The starting design is a 94-residue minibinder that sets two helices, a loop and a neighbouring strand against a helix and the surrounding loops of its target, a dinitrogenase iron-molybdenum cofactor biosynthesis domain-containing protein from Bacteroidales. Every structure and binding outcome described here is a computational prediction, not a measurement.

The target sequence is: MIIAISIDKEDNLDQPVSENFGRSQWFCLYNTDTKIVRFIENIAGAAKQNAGIKTINFLLELNVDIVVSGRFGTIATVLLREKNIQIIIPQKTKILSEIINQLKNQKL

The starting binder is: MSNFEIFLEYLEKINEAEDDDDVHAQIYVRKDKDGSKTLIVIREVEDKKGKPRYEEYQIPVTEEVKKRLKKLIEKYKGNPLLKLALKIIYKEMQ

The two are predicted to dock like this:
């Protein structure tokens, strides 16, 4: 599975997840099969219009199965669910490195 | 105020927003164990300290609710993304 974690800074493991799914500047991609962690810029997040939809399409092109963000726009939650992308809003731990460690310790 | 009226007020807030990232909630249809369906609205509200809190509102999916949702799709045709989201929700009610 491919898990996308919305973030606002390149390559900073101590940052919190973004509170702005559609306009997050970066995604951290974690591949549960390979255990590889990558940082990818979200060019769609800078769009003047429809950033949330363009970000969803970007994640679909990357074959993302699960997206993690601190907050989601309401229309985005409806569309992500319809596209079979699971949504996770972290409740207790919001730091990128801690979320990655939790994901690595889970057997999927 | 009924849960459906709260849903209506929230739809207007979504319609007026310039960016979907400015309005945070979840809207989905849950299939219950008895085979009935419930429209779930989880919306963000501000507590007394100015911090966000989430409230859940449950709306049983009746034939009247389906009929009213169909009218809402037409009402919001000027907002293509909201119209699409409402069409998805309506499909889940069926």
């Amino acid at each position: 599975m491919i898990i996308a974690i919305s973030i606002d800074k390149e390559d900073n493991l101590d940052q919190p997840v973004s509170e702005n799914f559609g306009r997050s500047q970066w995604f951290c991609l974690y591949n549960t099969d390979t255990k590889i962690v990558r940082f990818i810029e979200n060019i769609a997040g800078a769009a003047k219009q429809n950033a949330g939809i363009k970000t969803i399409n970007f994640l679909l092109e990357l074959n993302v199965d699960i997206v993690v963000s601190g907050r989601f726009g309401t229309i985005a939650t409806v569309l992500l669910r319809e596209k079979n992308i699971q949504i996770i809003i972290p409740q207790k731990t919001k730091i990128l490195s801690e979320i990655i460690n939790q994901l690595k310790n889970q057997k999927l | 105020m009924s849960n459906f009226e709260i849903f209506l007020e929230y739809l207007e807030k979504i319609n007026e927003a310039e960016d979907d990232d400015d309005v945070h909630a979840q809207i989905y249809v849950r299939k219950d164990k008895d085979g009935s369906k419930t429209l779930i609205v989880i919306r963000e509200v501000e507590d007394k300290k100015g911090k966000p809190r989430y409230e859940e509102y449950q709306i049983p999916v009746t034939e009247e609710v389906k009929k009213r949702l169909k009218k809402l799709i037409e009402k919001y045709k000027g907002n293509p993304l909201l119209k699409l989201a409402l069409k998805i929700i309506y499909k889940e009610m069926q």

At the centre, binder Ile14 and Ile27 meet target Thr74, which also hydrogen-bonds to the binder's backbone. Leu81, Leu84, Ala85, Ile88 and Ile89, on the binder's third helix, cover a hydrophobic patch around target Ile75, Val78 and Leu79. At the edges, binder Asp19 and Glu44 form salt bridges with target Arg23 and Arg71, respectively. Each round modifies the incumbent, the best design so far.

Round one, Ile14Leu/Tyr28Phe, performs about like the start in silico and is not kept. Leucine in the first helix still touches target Thr74 but gives up Ile75. Phenylalanine on the first strand lies against target Arg81 as tyrosine does, suggesting that the hydroxyl is dispensable for this contact.

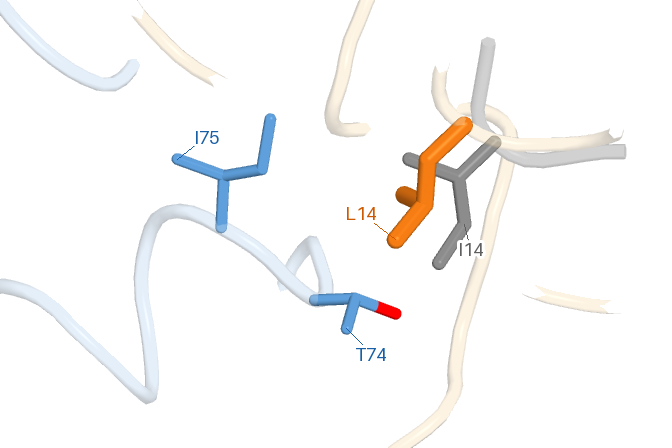
Ile14Leu beside target Thr74 and Ile75, with the old side chain gray, the new one orange and target residues blue. Here and below, any dashes link polar atoms that lie close in one sampled model; the text counts only contacts that most of the models share.

In round two, Leu82Asp/Glu92Lys is far less likely to bind, by the model, and is dropped. The original third-helix residues only graze the target, at Ile75 and Arg81 respectively, yet the variant cannot be placed reliably. A carboxylate beside a hydrophobic patch may be costly, though the lysine could share the blame.

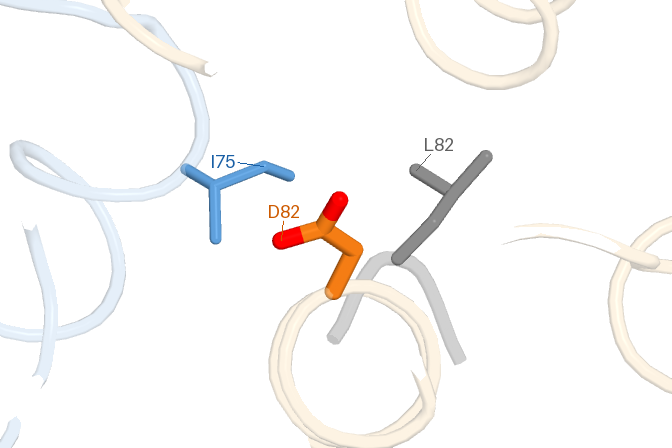
Leu82Asp near target Ile75.

Round three tries Ile88Asn, which underperforms badly in silico, so the start remains the incumbent. Isoleucine on the third helix rests against target Val78 and Glu82, whereas asparagine retains only Glu82. A polar amide is presumably poor cover for the valine's methyl groups.

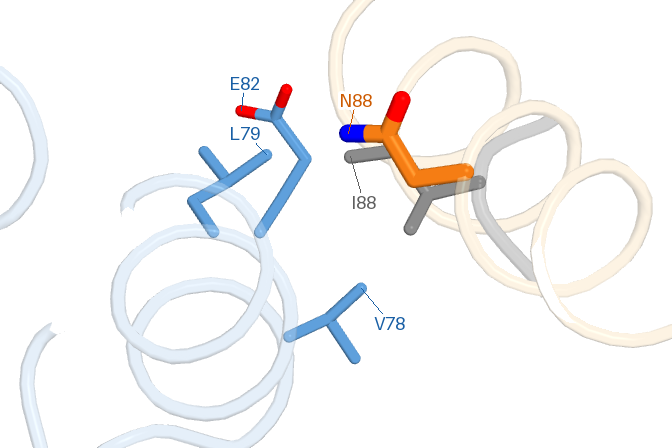
Ile88Asn with target Val78, Leu79 and Glu82.

His24Tyr/Tyr28Phe, in round four, is computed to be roughly neutral and is set aside. The new loop tyrosine lies against target Arg71 and Phe72 as histidine does, and binder Phe28 keeps target Arg81. Nearby, binder Asp20 loses its packing against target Ile75 and its hydrogen bonds to the Thr74 and Ile75 backbone, without an evident net cost.

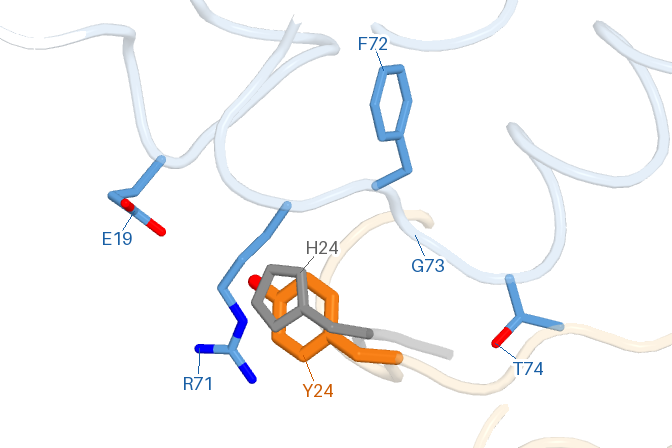
His24Tyr among target residues including Arg71, Phe72 and Thr74.

Round five makes Leu81Asn, which outperforms the start in silico and becomes the incumbent. Like leucine, asparagine at this third-helix position touches target Ile53 and Ile75, but it adds a hydrogen bond to target Asn50. The amide seems to suit a boundary where hydrophobic surface meets a polar loop.

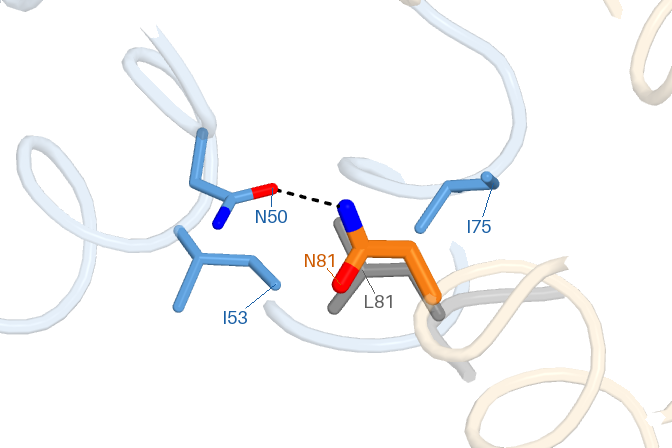
Leu81Asn facing target Asn50, Ile53 and Ile75.

With Val23Tyr/Asn81Ile, round six is computed to be unfavorable, and neither change stays. Binder residue 23 holds target Thr74 through its backbone with either side chain. Binder Ile81 touches target Asn50, Ile53 and Ile75, but its side chain cannot hydrogen-bond. That loss is a plausible cause, despite new contacts between binder Tyr10 and target Thr74, although the two changes are not tested separately.

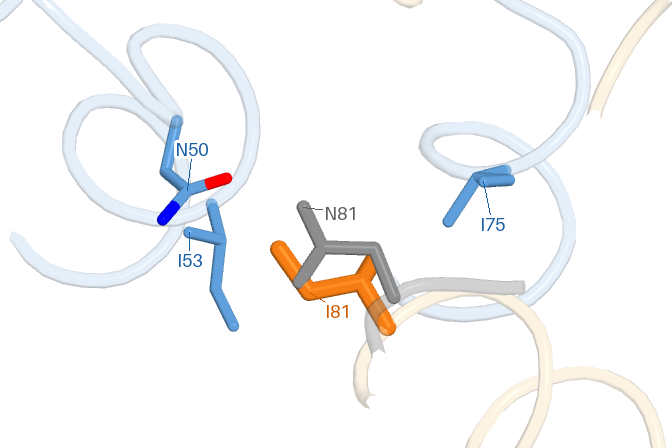
Asn81Ile beside target Asn50, Ile53 and Ile75.

Asp21Arg, in round seven, makes the design less likely to bind, by the model, and is discarded. The loop aspartate touches target Asn20 and hydrogen-bonds to the backbone of Gly22 and Arg23. Arginine forfeits those bonds and brings a positive charge against target Arg23, probably adding repulsion. Binder Asp19 also stops packing against that residue.

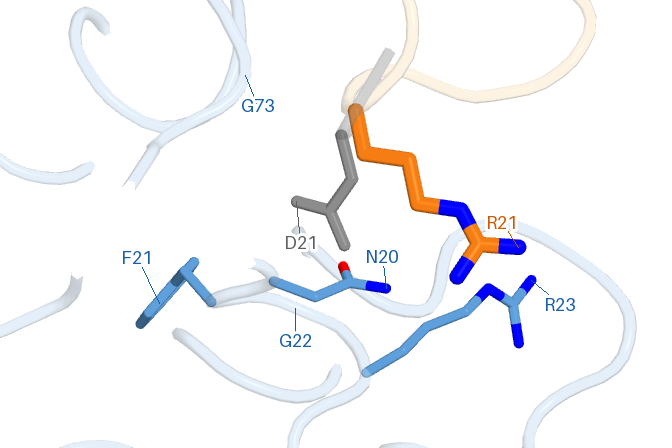
Asp21Arg near target residues including Asn20, Gly22 and Arg23.

Round eight, Lys71Glu, leaves the computed outcome about the same and the incumbent in place. This binder position is on the second helix, where neither side chain keeps a lasting contact with the target, which likely explains why reversing the charge matters so little.

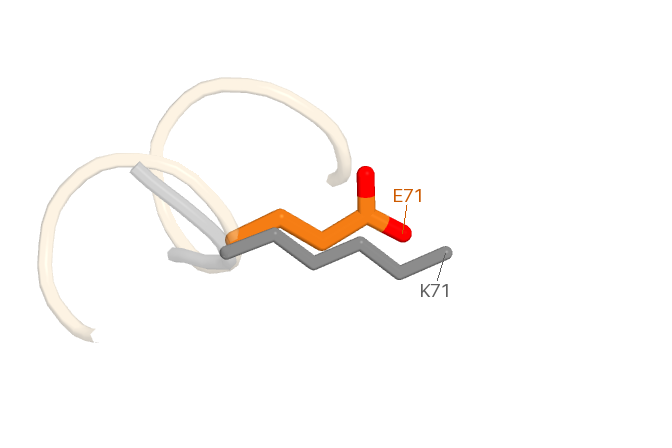
Lys71Glu, with no target residue near enough to draw.

In round nine, Leu82Ile roughly matches the incumbent in silico and is not adopted. Both isomers merely brush target Ile75. Binder Asn81 and Ala85 lose their packing against that residue, so the fit here appears to have some slack.

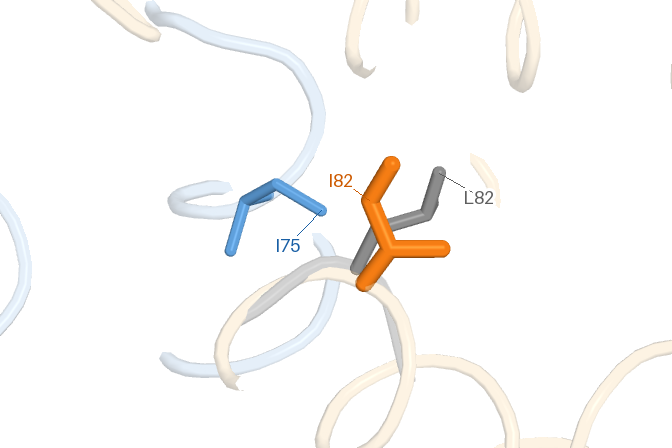
Leu82Ile next to target Ile75.

Round ten pairs Asp20Glu/Glu92Asn, which is computed to be favorable, and both changes carry forward. The longer binder Glu20 still touches target Ile75, but sheds the Gly73 contact and the hydrogen bonds to the backbone of Thr74, Ile75 and Ala76. Binder Asp21 leaves target Asn20 and Gly22 and bonds to the backbone of Gly52.

On the third helix, Asn92 only skims target Glu82, while binder Lys91 gains a salt bridge to it. Removing a neighbouring negative charge may free the lysine to pair with the target, but the gain could equally come from the rearranged loop.

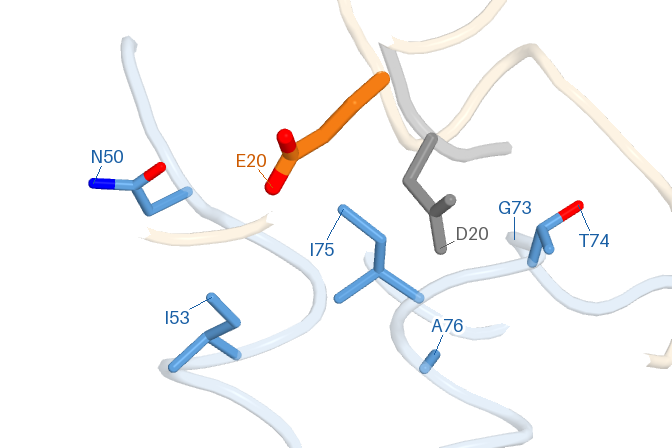
Asp20Glu with target residues including Gly73, Thr74, Ile75 and Ala76.

Ala25Gly, in round eleven, yields a design more likely to bind, by the model, which takes over as incumbent. This first-strand residue keeps its backbone hydrogen bond to target Thr74 and adds one to the backbone of Phe72. Binder Tyr10 now touches and hydrogen-bonds to target Thr74, and binder Asn81 regains target Ile75. Removing the methyl group probably lets the two backbones draw closer.

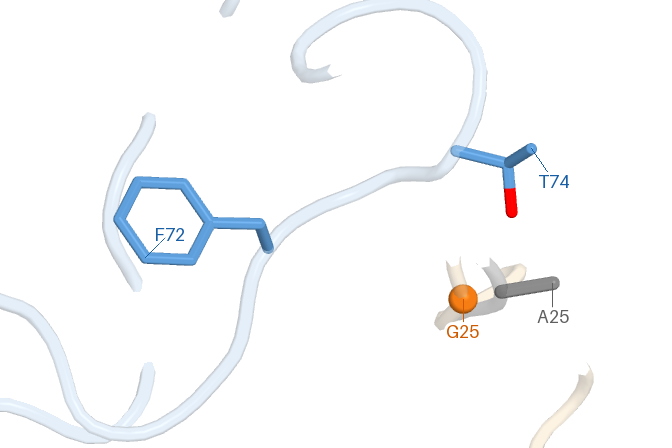
Ala25Gly alongside target Phe72 and Thr74.

Round twelve, Tyr10Gln/Ile88Tyr, comes out about level in silico and is not retained. Glutamine in the first helix preserves the hydrogen bond to target Thr74 without the ring's packing. Binder Tyr88 trades target Val78 for Leu79 and keeps Glu82, so a large ring may supply cover that asparagine could not. Elsewhere, binder Asn92 bonds to target Glu82, and binder Asn81 slips off target Ile75.

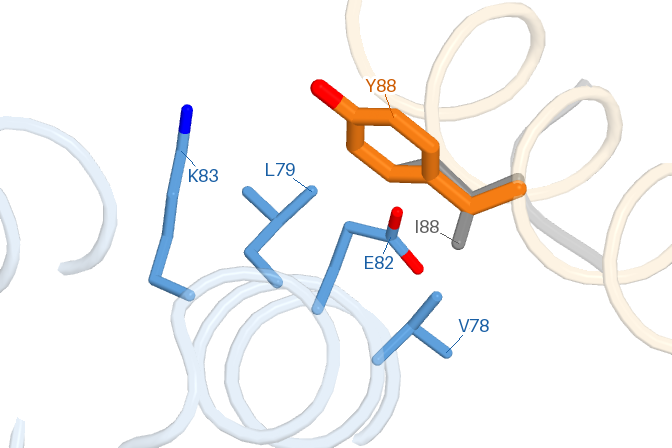
Ile88Tyr with target Val78, Leu79, Glu82 and Lys83.

For round thirteen, Tyr10Thr/Asp21Thr is about as likely to bind, by the model, and the incumbent stands. The short binder Thr10 no longer reaches target Thr74, and binder Thr21 exchanges the bond to target Gly52 for glancing contacts. Neither lost interaction looks essential, and threonine at 21 avoids the like-charge encounter seen with arginine.

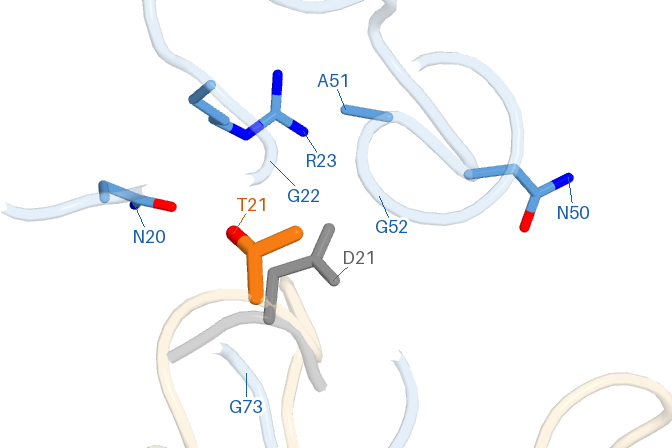
Asp21Thr among target residues including Asn20, Arg23 and Gly52.

Round fourteen brings His24Val/Ala85Asn, which is computed to make little difference and is left behind. The loop valine still touches target Arg71, but loses the hydrogen bond to it and the contact with Phe72. Binder Asn85 keeps alanine's packing against target Ile75 and Val78 and adds a bond to the Ile75 backbone. A loss and a gain may be cancelling.

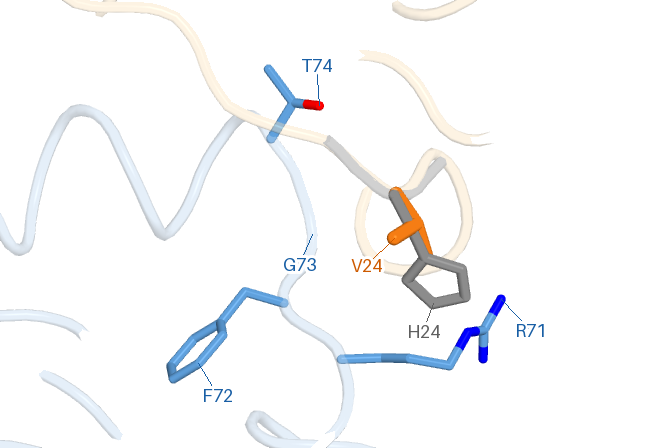
His24Val beside target Arg71, Phe72, Gly73 and Thr74.

Ile89Thr, in round fifteen, performs on a par with the incumbent in silico and does not replace it. The smaller, more polar threonine hardly reaches target Val78, against which isoleucine packs. This third-helix position seems less demanding than its neighbour, 88.

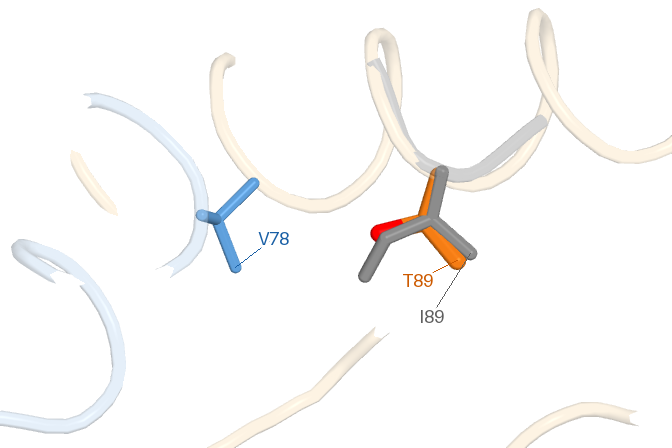
Ile89Thr near target Val78.

In round sixteen, Tyr10Thr/Ile27Tyr is computed to be about neutral, and neither change is kept. Binder Thr10 again lets go of target Thr74, while the first-strand tyrosine retains Thr74 and extends to target Val78. The extra packing may compensate, or both effects may simply be small.

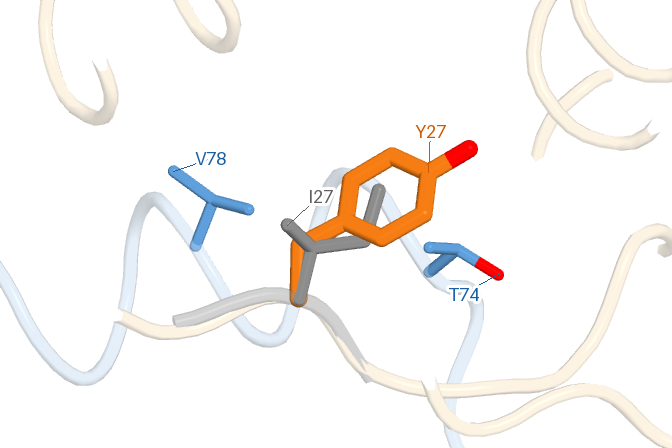
Ile27Tyr with target Thr74 and Val78.

Round seventeen, Ala85Trp/Lys91His, underperforms by a wide margin in silico and is rejected. Tryptophan still meets target Ile75 and Val78, but binder Asn81 and Leu82 lose target Ile75, and binder Leu84 loses target Leu79, as though the indole props the third helix away. Histidine also gives up the salt bridge to target Glu82, so bulk and lost charge may both contribute.

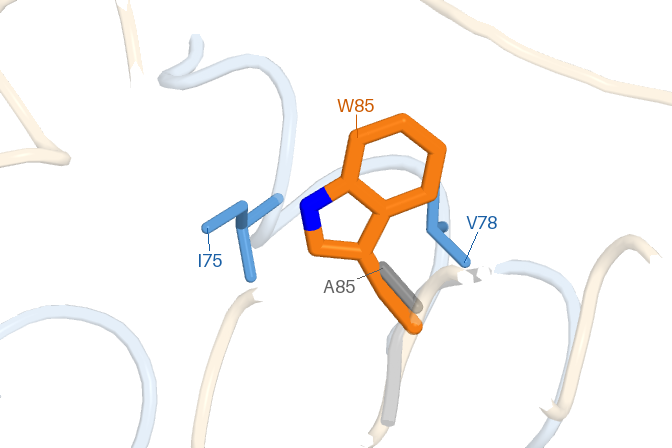
Ala85Trp facing target Ile75 and Val78.

Gly25Leu, in round eighteen, is computed to be strongly unfavorable, so glycine stays. Leucine packs against target Thr74 and keeps the hydrogen bond there, but the backbone bond to target Phe72 disappears. Binder Tyr10 loses target Thr74, and binder Leu82 loses target Ile75. Together with the alanine result, this suggests that a side chain here obstructs close approach.

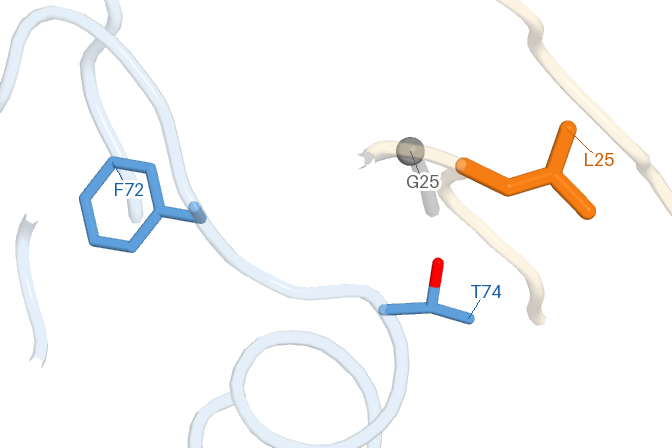
Gly25Leu alongside target Phe72 and Thr74.

Round nineteen tests Ile27Val, which is about as likely to bind as the incumbent, by the model, and is not taken up. Valine is a carbon smaller but still branched and well suited to a strand, and it preserves the contact with target Thr74.

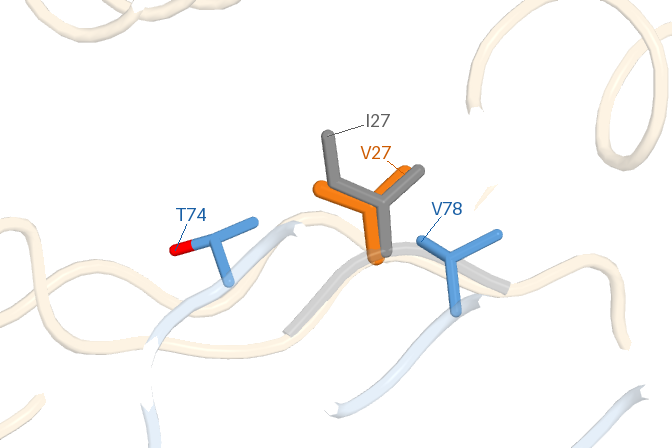
Ile27Val near target Thr74 and Val78.

The best design overall is that of round eleven, which carries Asp20Glu/Ala25Gly/Leu81Asn/Glu92Asn. It far outperforms the start in silico, and its interface is predicted with confidence.

Its sequence is: MSNFEIFLEYLEKINEAEDEDDVHGQIYVRKDKDGSKTLIVIREVEDKKGKPRYEEYQIPVTEEVKKRLKKLIEKYKGNPNLKLALKIIYKNMQ

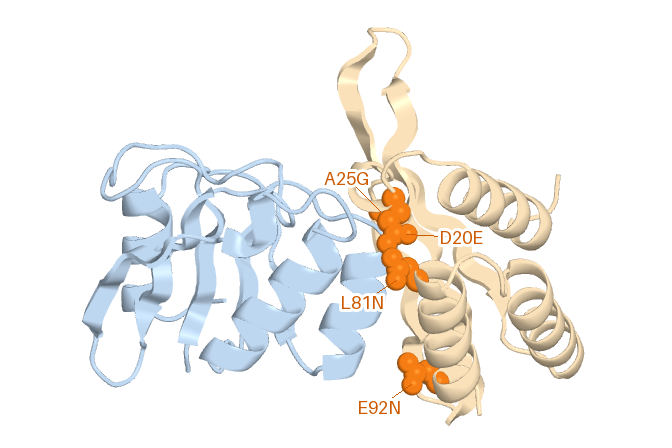
The whole final complex, with the target pale blue, the binder pale orange and side chains that differ from the start as orange spheres.

Against this target, the predictions favor a binder whose backbone lies close to target Phe72 and Thr74. Glycine at binder position 25 allows that pairing, with alanine less suitable and leucine far less so. Around target Thr74, the binder's side chains have more latitude: position 14 accepts isoleucine or leucine, 27 accepts isoleucine, valine or tyrosine, and Tyr10 appears replaceable.

Over target Ile75, Val78 and Leu79, they favor a snug, mostly hydrophobic helix face, with a substantial residue such as isoleucine or tyrosine at binder position 88, a compact one at 85 and aliphatic ones at 82 and 84. Asparagine at 88 is best avoided, as probably are aspartate at 82 and tryptophan at 85, though those two appear only alongside other changes.

At the rim, the predicted preference is for polar complements: binder Asn81 for target Asn50, binder Lys91 for target Glu82, and the Glu20 and Asn92 combination, whose separate contributions are unresolved. Acidic binder residues at 19 and 44 pair with target Arg23 and Arg71, though neither is varied. Binder position 21 takes aspartate or threonine, but the predictions argue against a positive charge there, beside target Arg23.